Designing a minibinder against a Collembola gamma-glutamylcyclotransferase

The target, a gamma-glutamylcyclotransferase from Collembola: MSKATFLYFAYGSNLWSKRIHENNRTALMKAIGLLKDYKLEFGHMSQRWKGASANILPQPGSNVYGILWEICSSDLPNLDNQEGVADNIYERVELTVETLDGQHVPCMAYKLRKDTREQSTVEHGDKLLPSLRYKNVIIQGAKEHNLPEEYITYLENIPDNGYNGVVDVNIPLNL

The starting minibinder, 73 residues long: DEEEEEDKKQEEFFEKFEKFLEENKDKDEEEFEEALEKILKEAREEFKGAKNGGGFILFLRQYAKQWRREQKR

Predicted complex (target, then binder):
Amino acid sequence: MSKATFLYFAYGSNLWSKRIHENNRTALMKAIGLLKDYKLEFGHMSQRWKGASANILPQPGSNVYGILWEICSSDLPNLDNQEGVADNIYERVELTVETLDGQHVPCMAYKLRKDTREQSTVEHGDKLLPSLRYKNVIIQGAKEHNLPEEYITYLENIPDNGYNGVVDVNIPLNL
Amino acid sequence: DEEEEEDKKQEEFFEKFEKFLEENKDKDEEEFEEALEKILKEAREEFKGAKNGGGFILFLRQYAKQWRREQKR
């Protein structure tokens, strides 16, 4: 059954409103979400971002914070296109996240396809790092929405590959 | 302004690196690896002392490996 809107949990560059609104202008910030027993990682070399792009993997005891965006169902193809679904990089998954006031919210998210993630291990030995530019976009989104300070500090301490130059994305890069 | 100058150096080097990849795309694996090691040596010298020079050099190697696999497709 198709709904007029759906909830999308963002944990990467789409934390930043300017990024998500480039192709999803009606996206409405709904809540901060906490995805329990998952870890944030960087599992696929992105030519666009000149570094590894974000992913989530099950990990007991770890948490991922992000944003629940309310998105018009008609915009789902735009979001899929942004995430490279047709190129078999990311796939949609259904998750449940917890809001800060304790509500459990079903939502959609993207994660790397298993075969894509396994190829990255074969090719790069789990040593991929985000570009500094990409990490800064994630941090900007986290700060914009007041994600917990300890999570922002965690993001700031993620190793990166040092590249902070031009990237092939349609966003203002005066960070 | 040292950060902006470092960012610009990385951008310029990456542009050179992309040209290197295109110019060497038809080399066999052994010849490509030899050429790759030479330009990575240049990167090590240019970014010696940079705060995260080692990370950038590793990124260049990773980028080249994936780029080359995708060209052979």

The site had two main parts. Binder helix 1, the loop residue N52 and the start of helix 3 lay along the target loop running from D160 to V166, near target K50. The rest of helix 3 met target M45, Q47 and the stretch from Q119 to L128. All structures and binding effects described here were computed, and none was measured.

Round 1. Q66M and E70P altered binder helix 3, where Q66 hydrogen-bonded to the backbone of target M45 and E70 to target Q47. Predicted affinity decreased. M66 rested against M45 and Q47, but neither new residue kept its hydrogen bond, and binder Q10 and N52 each lost one too. Proline may also have strained the helix.

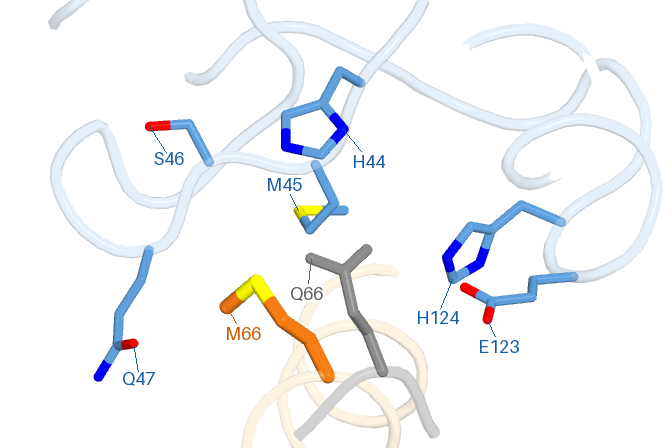
Q66M near target M45, Q47 and H124, with the old side chain in gray, the new one in orange and target residues in blue. Here and below, any dashes link polar atoms that lie close in one sampled model; some don't hold up in repeat predictions, and the text doesn't count them.

Round 2. N52Y, Q66M and E70M replaced the same two residues along with binder N52, which made two hydrogen bonds to target D160. The calculation strongly disfavored the set. Y52 lay against target L132 and G162, M66 touched M45 and Q47, and M70 hardly reached Q47. Nonpolar contact apparently could not repay the lost hydrogen bonds.

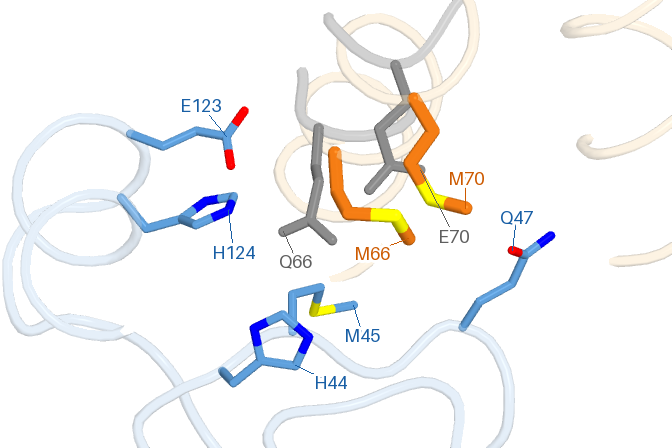
Q66M and E70M beside target M45, Q47 and H124.

Round 3. K65N and R69N shortened two basic binder residues. K65 had hydrogen-bonded to the backbone of target E123, while R69 formed a salt bridge with E123 and touched Q119. Predicted affinity fell sharply, and the binder could not be placed reliably. Asparagine probably lacked the reach and charge this acidic spot called for.

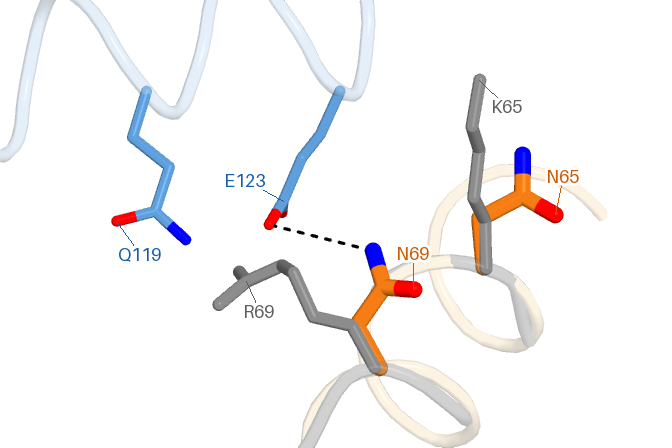
R69N and K65N with target Q119 and E123.

Round 4. In binder helix 1, D7L and E11V replaced a hydrogen-bond partner of target N164 and a residue lying against target G165 and V166. The pair was disfavored by the calculation. Both new side chains touched the same neighbors, and binder Q10 gained a bond to the N164 backbone. Position 7 lost its hydrogen bond, but two hydrophobic groups beside a polar loop may have been the larger problem.

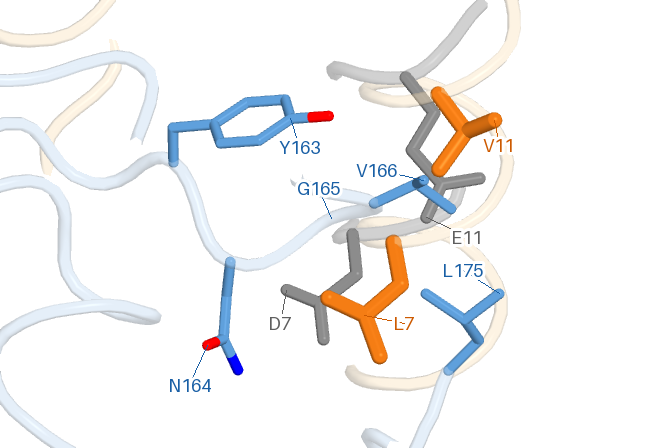
E11V and D7L along target Y163 to V166.

Round 5. F14E, G55M and K65I came next. Binder F14 had leaned on target K50, G55 had grazed N161, and K65 had bonded to E123. A large decrease in predicted affinity followed, with no trustworthy binding arrangement. Lost packing, crowding near N161 and the missing positive charge were all possible causes.

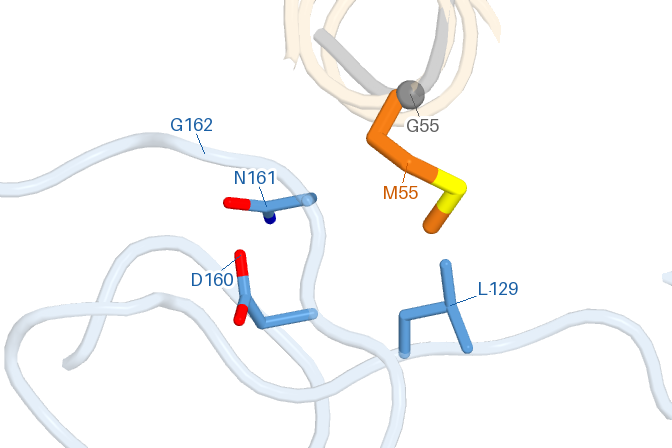
G55M near target D160, N161 and G162, with the variant overlaid on the earlier design's pose.

Round 6. F59K and K65R changed the binder ring nestled among target M45, K50, G51 and N161, and the lysine facing E123. This variant was strongly disfavored. The modelled binder moved elsewhere, with K59 against target M1 and A4 and R65 paired with E94. A positive charge in a packed position beside K50 plausibly made the original site unsuitable.

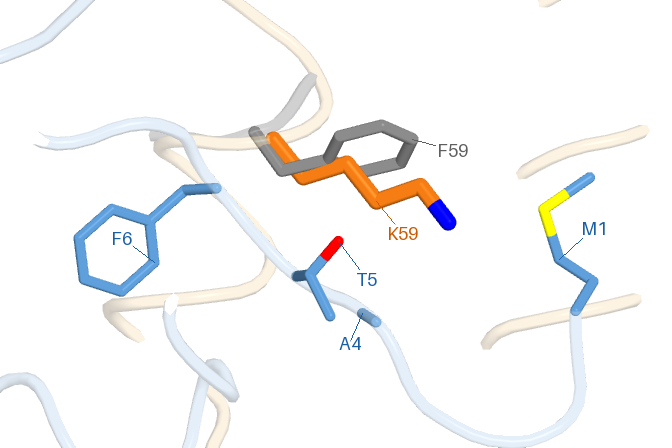
F59K near target M1, A4, T5 and F6, with the old binder overlaid on the variant's pose.

Round 7. F14Y, F56T and R69Y spanned the interface. Binder F14 had touched target K50, F56 had lain on Y163 with its backbone bonded to N161, and R69 had paired with E123. Predicted affinity decreased. The binder again relocated, putting Y14 by target M1, T56 loosely by S73 and Y69 on H104. Giving up both the F56 ring and the salt bridge may have undermined the original placement.

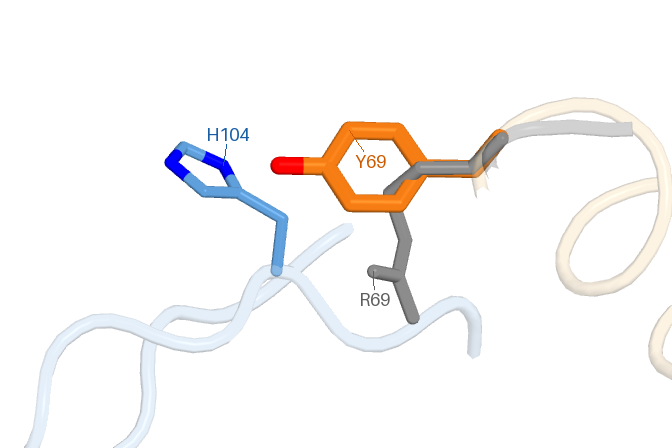
R69Y and target H104, with the old binder overlaid on the variant's pose.

Round 8. E11T, F14M and K65R revisited the binder residues touching target G165 and V166, K50, and E123, respectively. Predicted affinity increased greatly, and all three changes entered the best design so far. T11 hydrogen-bonded to the V166 backbone, M14 reached both K50 and Y163, and R65 touched E123. Binder Q10 gained a bond to the N164 backbone, and E18 formed a salt bridge with K50, though it neared the like-charged D168. N52 lost one bond to D160. A short hydroxyl side chain and a flexible nonpolar one probably let helix 1 fit better, but no single change could be credited.

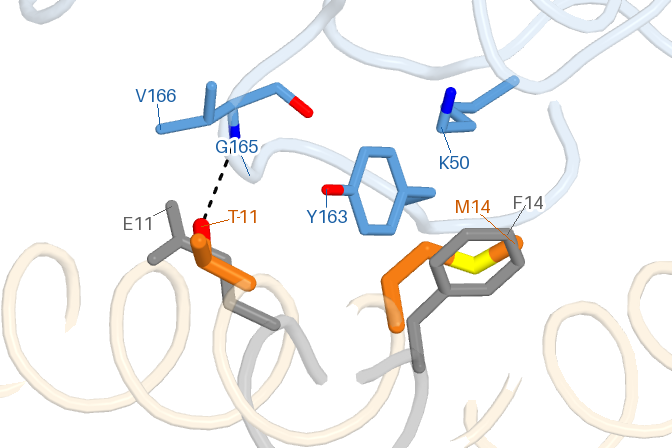
E11T and F14M among target K50, Y163, G165 and V166.

Round 9. Q62E and Q66K put charges on two binder glutamines. Q62 had touched target H124 and L128 and bonded to the K127 backbone, while Q66 now bonded to both the M45 backbone and H124. The calculation disfavored the pair. E62 gained a salt bridge with K127 and a bond to H124, but K66 lost both hydrogen bonds, and binder R65 came close to the positive K127. The new salt bridge seemingly did not cover these costs.

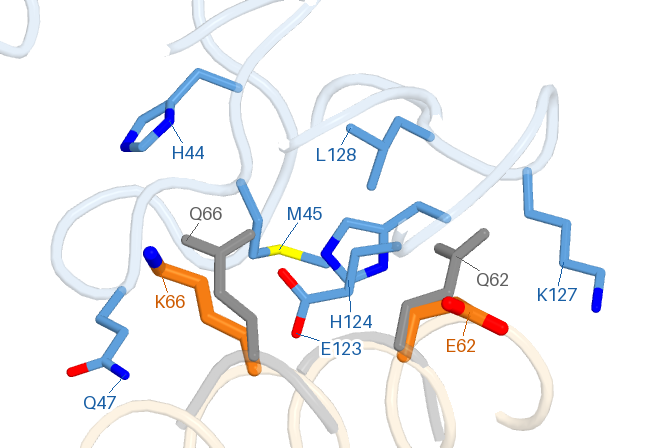
Q62E and Q66K near target M45, H124, K127 and L128.

Round 10. D1S changed the binder's first residue, which had no lasting target contact, and F59M replaced the ring among target M45, K50, G51 and N161. Predicted affinity increased, and both changes were carried forward. M59 kept K50 and N161 and exchanged M45 and G51 for Y163. Since S1 stayed clear of the target, the likelier cause was methionine, which is nonpolar like phenylalanine but adapts its shape more easily.

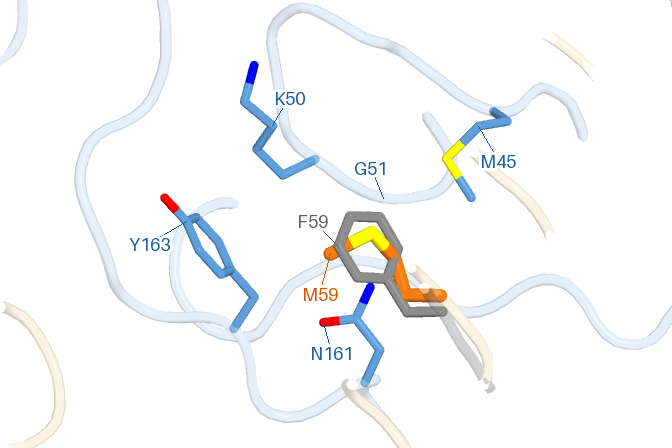
F59M surrounded by target M45, K50, G51, N161 and Y163.

Round 11. Of D7A, K9R and Q71K, only the first altered a contact, as binder D7 by now formed a salt bridge with target R133 besides its bond to N164. Predicted affinity was about unchanged, and the changes were not kept. A7 only brushed N164 and G165, and the other two made no lasting contact. The polar bonds of D7 thus seemed dispensable, perhaps because water competed for them.

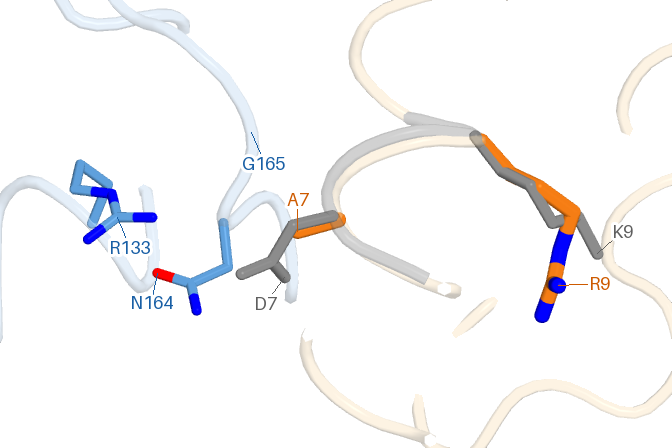
D7A and K9R, shown with target R133, N164 and G165.

Round 12. R44K lay in binder helix 2, off the interface, and Q66E replaced the glutamine bonded to target M45 and H124. The calculation was essentially indifferent, so neither was retained. E66 kept the H124 bond but had no side-chain donor for the M45 backbone. Binder M59 and Y63 gained contact with M45 as Q62 lost it, which may have compensated.

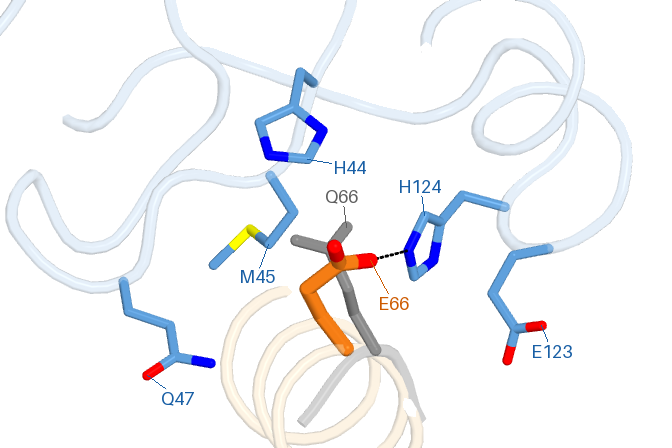
Q66E beside target M45 and H124.

Round 13. T11D, N52K and Q66E replaced binder residues bonded to the backbones of target V166, D160 and M45, respectively. Predicted affinity dropped steeply. D11 kept the V166 bond and added one to Y163, but K52 merely touched G162, E66 bonded to neither M45 nor H124, and binder E70 let go of Q47. The losses may have added up, or a charge at position 11 may have been costly, as was possible for the original glutamate.

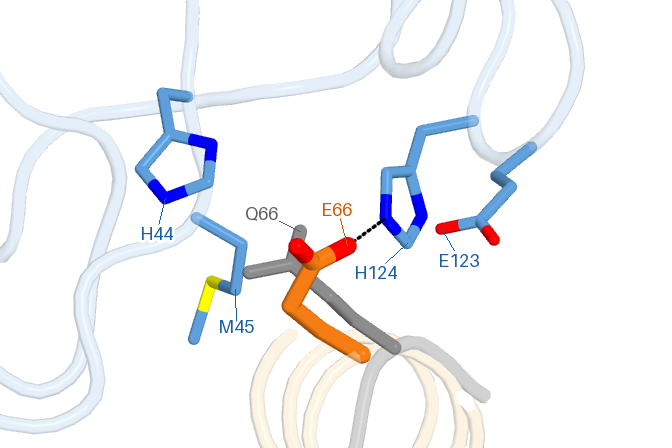
Q66E with target H44, M45, E123 and H124.

Round 14. G54E changed a binder residue with no lasting target contact, and Q66E again replaced the partner of target M45 and H124. Predicted affinity held roughly level, and the best design so far stood. E54 stayed off the target and E66 kept the H124 bond, although binder R69 lost its salt bridge with E123. Glutamate at 66 appeared tolerable when it still bonded to H124.

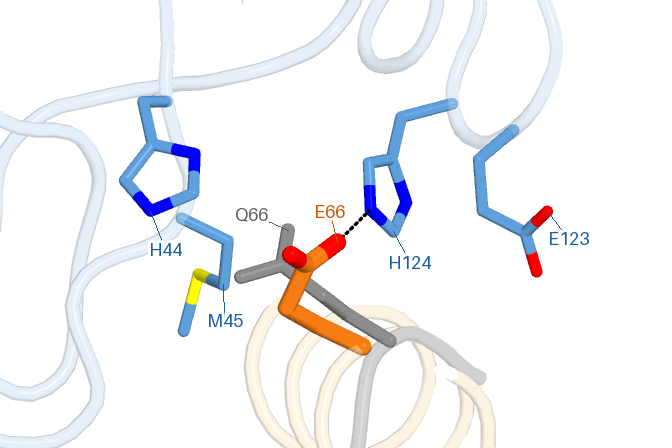
Q66E near target M45, E123 and H124.

Round 15. D7N, N52K and R65K altered the binder residues that bonded to target R133 and N164, bonded to the D160 backbone, and by now only skimmed E123. The set was neither favored nor disfavored, and was not kept. N7 retained only packing on N164, while K65 bonded to the E123 backbone. K52 formed a salt bridge with D160 but approached the positive K135. Gains and losses probably balanced, suggesting that N52K alone did not explain round 13.

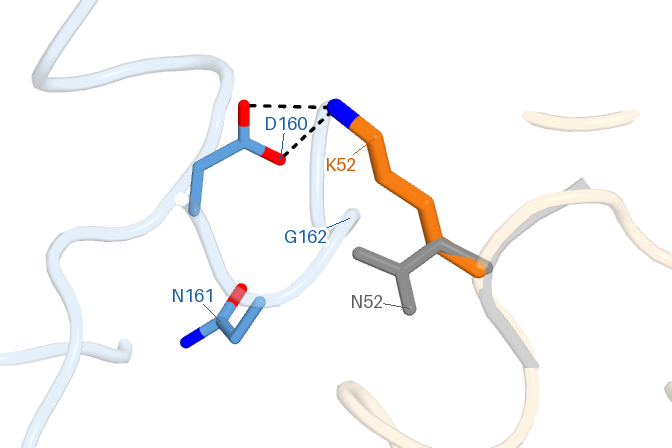
N52K beside target D160, N161 and G162.

The best design overall came from round 10 and carried D1S, E11T, F14M, F59M and K65R. It had a confidently modelled interface and much higher predicted affinity than the start.

Final sequence: SEEEEEDKKQTEFMEKFEKFLEENKDKDEEEFEEALEKILKEAREEFKGAKNGGGFILMLRQYARQWRREQKR

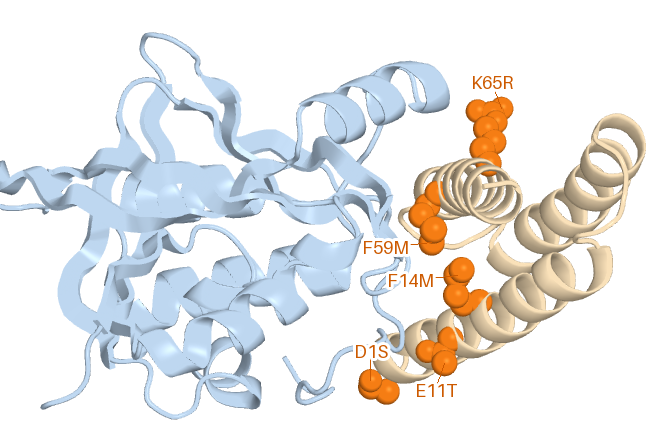
The final complex, with the target in pale blue, the binder in pale orange and side chains that differ from the start as orange spheres.

The predictions favored a nonpolar center, with binder M14, F56 and M59 gathered around target Y163 and the two methionines also against K50. Around it they favored neutral hydrogen-bonding residues facing the target backbone, namely Q10, T11, N52, Q62 and Q66. Long basic side chains at 65 and 69 suited target E123, while E18 paired with K50 and E70 bonded to Q47. Position 7 tolerated alanine or asparagine, and position 65 either lysine or arginine.

The calculation disfavored variants with a charge at 14 or 59, a small residue at 56, no basic side chain at 69, hydrophobic residues at both 7 and 11, or nonpolar replacements at both 66 and 70. Because every round combined changes, these preferences remain inferences about individual positions.